The starting design was a 92-residue minibinder against a protein tyrosine phosphatase.

Target sequence: MKKILVVCMGNICRSPTGEAVLRKKAQLMDINVTVDSAGTIGFHQGNPPDSRSKSAGEKRGYSFKGITSRKVVDKDFEEFDLILAADKANLDDLMRQCPAHLQYKLALFLSFGESQYQEIPDPYYGEGNGFELVLDLIEESSDAILNSI

Starting binder: GLSPRQLAPFNRRKLAYLKSQLEIAKEQGKDAEQARQVLAGYRFAAREAGSRRLLRVVERLQRLLEEKDRAGEFGRRTYERFIRILEEAQRQ

Co-folded model of the target and the binder:
């Protein structure tokens, strides 16, 4: 059984959304996978997902139940088989923390799909359709990710 | 192993990430053991995927690493050669 970790900075917008979407799609596709999410910083430790991200995802049928913010820990690099960063800054942070022999597990979330976007935009400070764009990007790449494992 | 359709994007991602990781290692002055560990991880990934292309590239880098380390010549120039080999592989 593959274990996937989705990582953004605060673990309240992009990575909880990635976790929720991957988990739901894996269930629908009858793919046996464990999904979790974490952040490169611990500022939001223990907090639930951003209400705007959660609301947008729930309207599409995704569950955020049980998701709370946490920071990436060293054990995550051993525990998870695939570690997916939301953007290049997140990936750089992970590369600095990840032991050399495990760095092959790291990738950008959007590198699996055919999107023109290389990075999932951070919707945190925005208004309007930013959360819908994040969902669109995550949904498309999640299909490709699950078909690659 | 991955299907042929899955291998092309897999190889593209792994070559790009390996290059990026070796560029960082170069700038940080990492020694041969650190480079050896990075390459060992990518070799494992190539075998798991059934990627002969990625495996050939990684094994070429491993041979260069051991040649330079054994000669006491591992350093920044070795990383520059790794990066050129990876750039060539990305173009193919």
């Amino acid at each position: 059984m593959k274990k996937i970790l989705v990582v953004c900075m605060g673990n309240i917008c992009r990575s909880p959304t990635g976790e929720a979407v991957l988990r739901k799609k894996a269930q629908l596709m009858d793919i046996n996978v464990t999904v979790d999410s974490a952040g490169t910083i611990g500022f939001h430790q223990g907090n639930p997902p951003d209400s705007r991200s959660k609301s947008a995802g729930e309207k599409r049928g995704y569950s955020f139940k049980g998701i709370t913010s946490r920071k990436v820990v060293d054990k995550d690099f051993e525990e998870f088989d695939l570690i997916l960063a939301a953007d290049k800054a997140n990936l750089d942070d992970l590369m600095r923390q990840c032991p050399a022999h495990l760095q092959y597990k790291l990738a950008l979330f959007l590198s699996f799909g055919e999107s023109q976007y290389q990075e999932i935009p951070d919707p945190y400070y925005g208004e309007g359709n930013g959360f819908e764009l994040v969902l669109d990007l995550i949904e498309e790449s999640s299909d490709a990710i699950l078909n690659s494992i | 192993g991955l299907s042929p359709r899955q291998l092309a994007p897999f190889n593209r991602r792994k070559l790009a990430y390996l290059k990026s990781q070796l560029e960082i290692a170069k700038e940080q002055g990492k020694d041969a053991e650190q480079a050896r560990q990075v390459l060992a991880g990518y070799r494992f990934a190539a075998r798991e995927a059934g990627s002969r292309r990625l495996l050939r590239v990684v094994e070429r880098l491993q041979r260069l690493l051991e040649e330079k380390d054994r000669a006491g010549e591992f350093g920044r120039r070795t990383y520059e050669r790794f990066i050129r080999i990876l750039e060539e592989a990305q173009r193919q």

All structures and binding effects described here were computed, not measured. On the binder's first helix, Q6 hydrogen-bonded to the backbone of target N147, and K14, Y17 and Q21 to those of Y104, L108 and Q103, respectively. Binder R13 lay against target S111 and F112, and binder I24 against M95. The second helix covered target A100, H101 and Y104, using Q37, V38, Y42, F44 and A45.

## Candidate 1: Q37H

Binder Q37, on the second helix, rested against target A100 and H101. After Q37H, predicted affinity was far lower than for the starting design. No reliable pose emerged, though a rigid ring may fit here less easily than flexible glutamine.

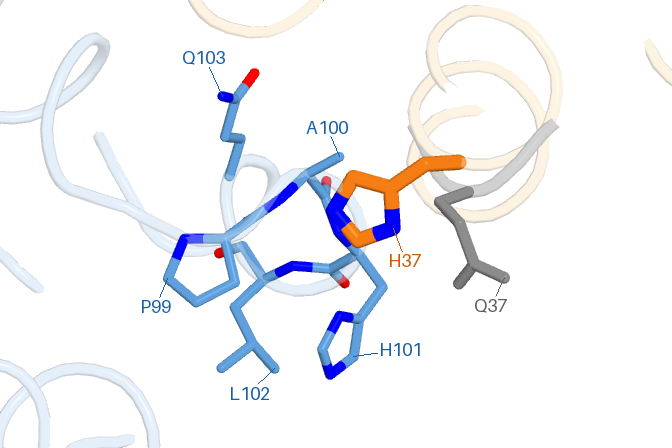
Q37H is overlaid on the earlier pose near target A100 and H101, with the old side chain gray, the new one orange and target residues blue. The close-ups each come from a single predicted structure, whose polar contacts are dashed; the text counts only contacts that most of the models share.

## Candidate 2: V38W

Binder V38, also on the second helix, touched target A100. The V38W variant was predicted to bind less tightly than the starting design. Its placement was uncertain, so crowding by the broad indole ring is only a possible explanation.

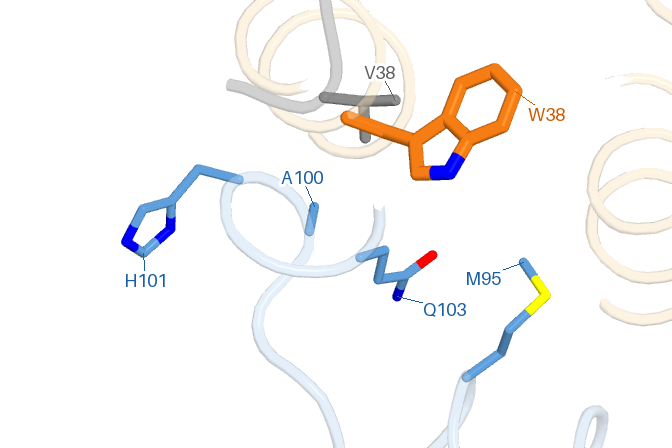
V38W is shown with target M95, A100, H101 and Q103.

## Candidate 3: R13F

On the first helix, binder R13 lay against target S111 and F112. With R13F, the binder was expected to bind far more weakly. The complex could not be modelled confidently; perhaps a stiff ring could not follow the surface as arginine had.

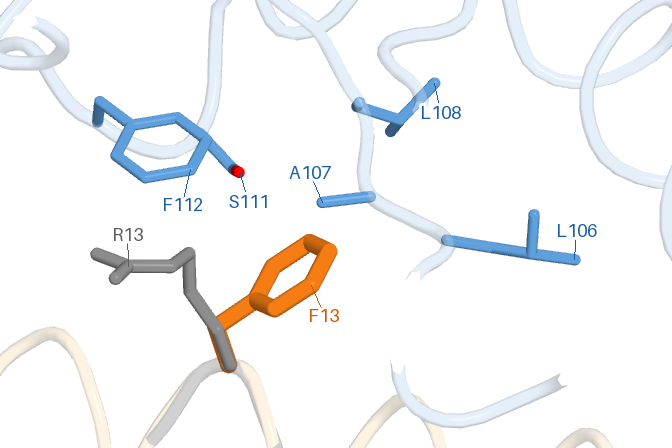
R13F is overlaid on the earlier pose near target S111 and F112.

## Candidate 4: G75T

G75 sat in a binder loop, without lasting target contact. After G75T, computed affinity fell sharply. There was no dependable pose, and contacts did not explain the loss. Glycine may have allowed a loop conformation that threonine resists.

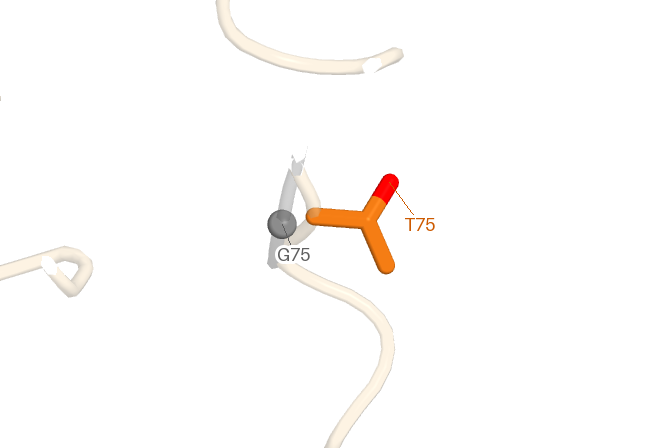
G75T is overlaid on the earlier pose, with no target residue close enough to draw.

## Candidate 5: R13Y

R13Y put a phenol ring in place of the binder arginine beside target S111 and F112. This variant was predicted to bind less tightly, leaving the starting design as the best design so far. Its pose was unresolved, as with phenylalanine, suggesting that aromatic rings suited this position poorly.

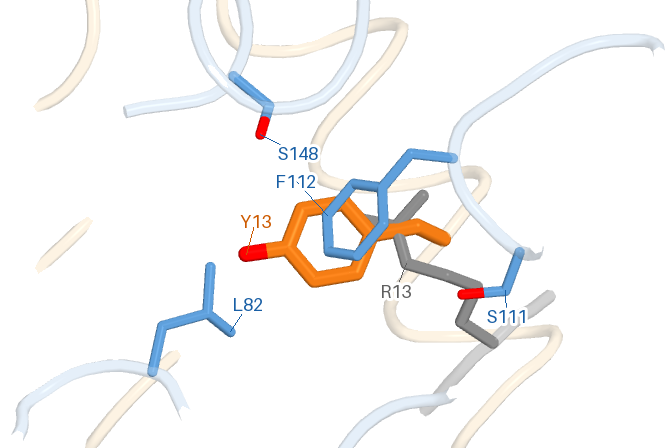
R13Y is shown with target L82, S111, F112 and S148.

## Candidate 6: Y17M

Binder Y17, on the first helix, touched target L91 and A107 and hydrogen-bonded to S111 and the L108 backbone. With Y17M, the binder was expected to hold the target far more tightly, and the mutation was carried forward. M17 lay against L91 without those hydrogen bonds. A slimmer, flexible hydrophobic chain may have fitted well enough to outweigh their loss.

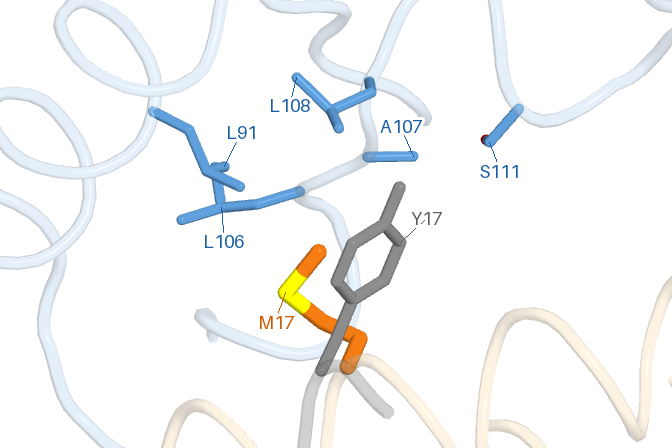
Y17M is shown with target L91, A107, L108 and S111.

## Candidate 7: G41K

Binder G41, on the second helix, only grazed target H101 and Y104. After G41K, predicted affinity was far below that of the Y17M design. No trustworthy pose was found. Lysine probably needed more room than this close approach allowed.

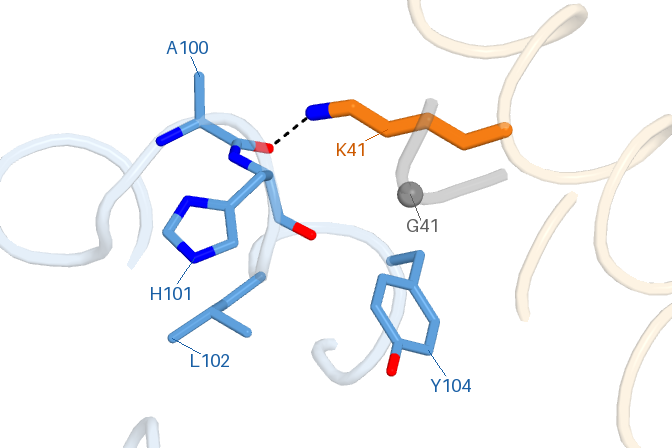
G41K is shown with target A100, H101, L102 and Y104.

## Candidate 8: Q37D

Q37D replaced the binder glutamine against target A100 and H101 with a shorter, acidic residue. The variant was modelled as binding less tightly than the best design so far. D37 kept both partners, so contacts alone did not explain the decline. Together with Q37H, this suggested that glutamine's reach and flexible, neutral side chain mattered.

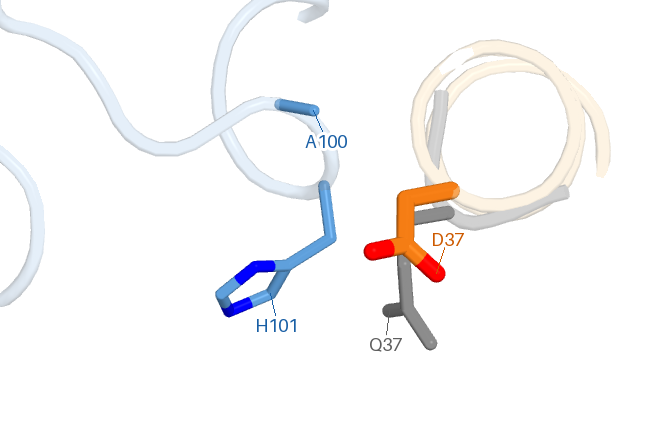
Q37D is shown with target A100 and H101.

## Candidate 9: I24K

Binder I24, on the first helix, leaned on target M95. With I24K, binding was expected to be stronger, and the mutation joined Y17M in the best design so far. K24 formed a salt bridge with target D92. The gain plausibly came from pairing with a charge that isoleucine could not use.

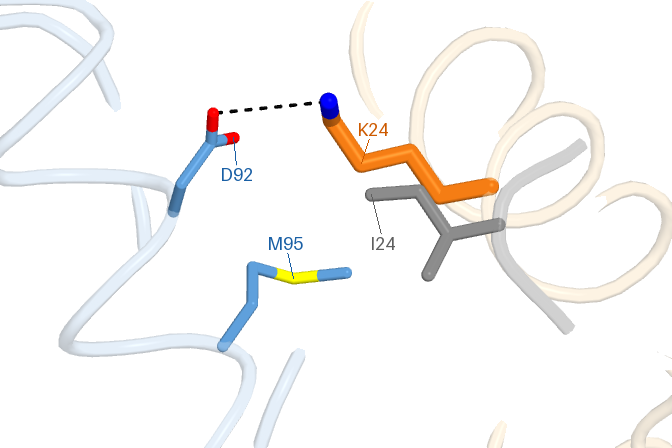
I24K is shown with target D92 and M95.

## Candidate 10: A45I

Binder A45, on the second helix, sat against target Y104. After A45I, computed affinity was much lower than for Y17M+I24K. The binder could not be placed reliably. Isoleucine's particular shape may have been awkward beside the tyrosine ring.

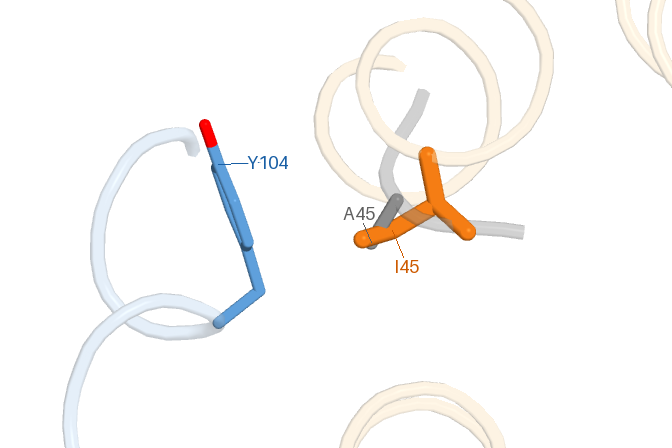
A45I is shown with target Y104.

## Candidate 11: R13V

R13V shortened the binder side chain lying on target S111 and F112. The variant was predicted to bind about as tightly as the best design so far and was not kept. V13 retained both partners, while binder Q6 gained contact with target S148 and binder R12 hydrogen-bonded to the S111 backbone. Arginine's charge therefore seemed dispensable, at least in this background.

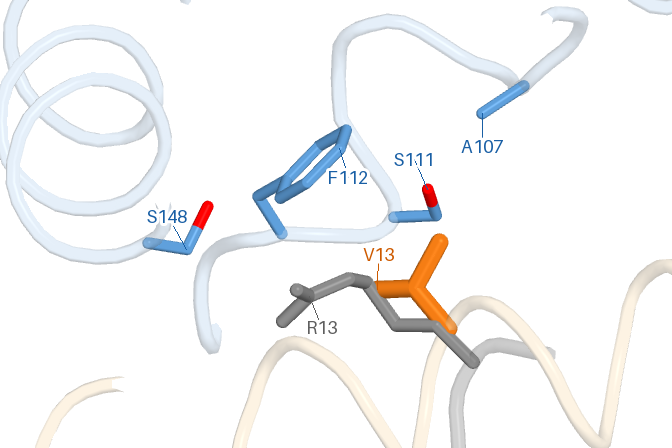
R13V is shown with target A107, S111, F112 and S148.

## Candidate 12: S20Y

Binder S20, on the first helix, had no consistent contact with the target. With S20Y, the binder was expected to bind more tightly, and the mutation was kept alongside Y17M+I24K. Y20 lay against target L91 and M95 and hydrogen-bonded to D92. Tyrosine probably spanned a gap that serine could not, matching hydrophobic surface with its ring and the acid with its hydroxyl.

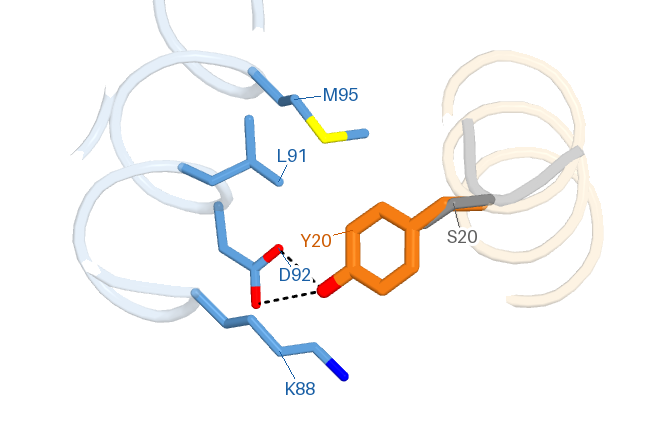
S20Y is shown with target K88, L91, D92 and M95.

## Candidate 13: G41A

G41A added a methyl group where the binder skimmed target H101 and Y104. After this mutation, predicted affinity was far lower than for Y17M+S20Y+I24K.

A41 pressed against both residues, and other contacts shifted. Binder M17 exchanged target A107 for M95, and binder K24 lost its salt bridge to D92. Binder Q21 traded its hydrogen bond to the target Q103 backbone for bonds to that residue's side chain and the A100 backbone. Even a methyl group apparently displaced the binder, consistent with the lysine result.

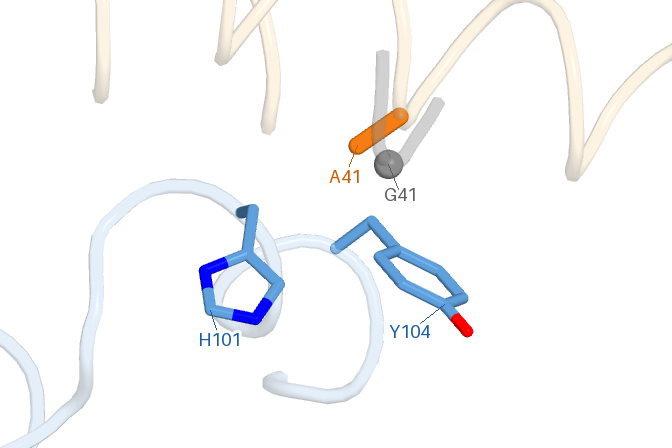
G41A is shown with target H101 and Y104.

## Candidate 14: A45V

A45V put a branched side chain in place of the binder alanine against target Y104. Predicted binding was about level with the best design so far, and alanine stayed. V45 still touched Y104, suggesting that a little extra bulk could fit without adding anything useful.

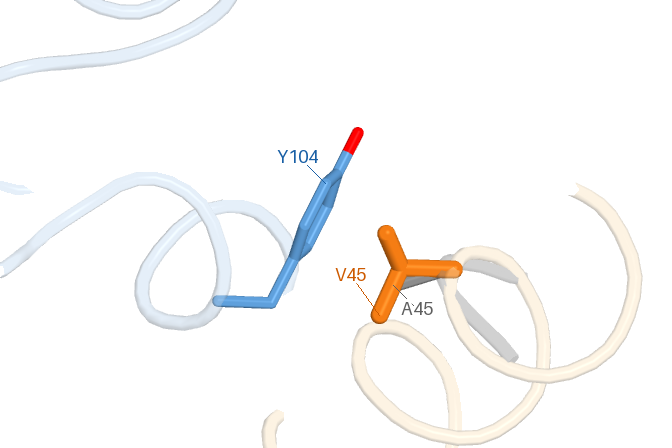
A45V is shown with target Y104.

## Candidate 15: V38R

V38R replaced the binder valine on target A100 with a long, charged residue. With this mutation, the binder was expected to bind much as before, so valine was retained. R38 hydrogen-bonded to target Q103 instead of touching A100, perhaps an even exchange. Its flexibility may explain why it was tolerated when tryptophan was not.

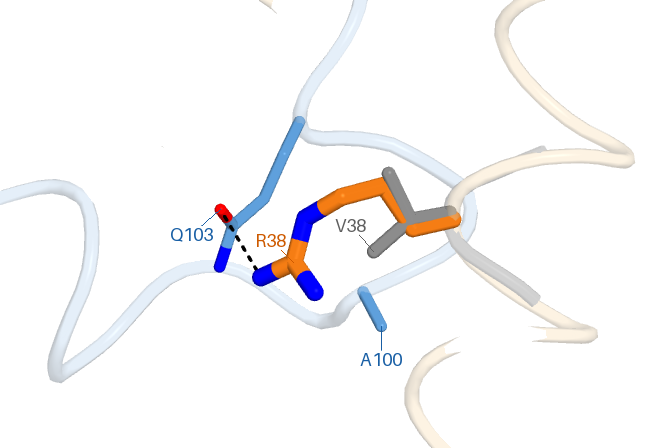
V38R is shown with target A100 and Q103.

## Candidate 16: A45Q

A45Q introduced a longer, polar side chain where binder A45 met target Y104. After this mutation, computed affinity was essentially unchanged, and it was not adopted. Q45 maintained the Y104 contact, so size alone seemed unlikely to explain the isoleucine result. Shape may have mattered, but so may the background, since valine and glutamine were tested with Y20 present and isoleucine without it.

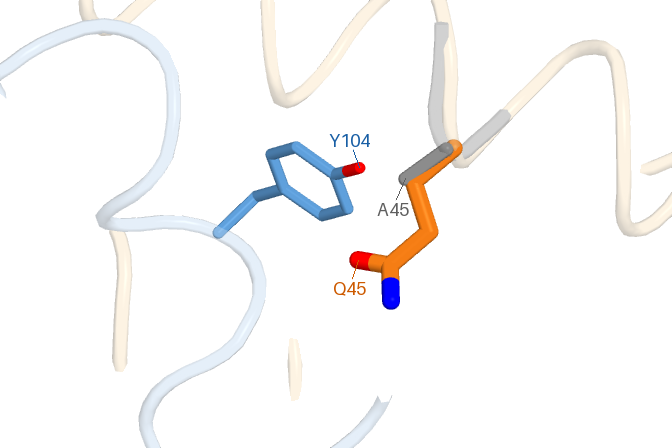
A45Q is shown with target Y104.

## The final design and the target's preferences

The best design overall was Y17M+S20Y+I24K. It had a confidently modelled interface and was predicted to bind far more tightly than the start.

Final binder: GLSPRQLAPFNRRKLAMLKYQLEKAKEQGKDAEQARQVLAGYRFAAREAGSRRLLRVVERLQRLLEEKDRAGEFGRRTYERFIRILEEAQRQ

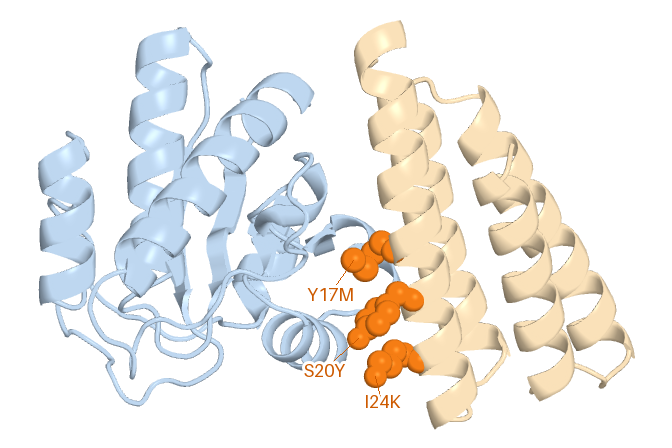
The final complex is shown with the target pale blue, the binder pale orange and the Y17M+S20Y+I24K side chains as orange spheres.

The predictions favored a first helix that covered the target's hydrophobic L91 and M95 while engaging the neighboring D92. That meant flexible methionine at binder position 17 against L91 and A107, tyrosine at 20 reaching L91, M95 and D92, and lysine at 24 pairing with D92 while also touching M95 in the final model. Binder Q6, K14 and Q21 supplied hydrogen bonds to the target backbone, and binder Y42 and F44 lay against target Y104, though none of these was varied.

On the second helix, the predictions favored glutamine at 37 and glycine at 41, where even alanine was costly. Arginine or valine served at binder positions 13 and 38, and alanine, valine or glutamine at 45. The substitutions to avoid, on these predictions, were phenylalanine or tyrosine at 13, histidine or aspartate at 37, tryptophan at 38, added bulk at 41, isoleucine at 45 and threonine in place of the loop glycine at 75.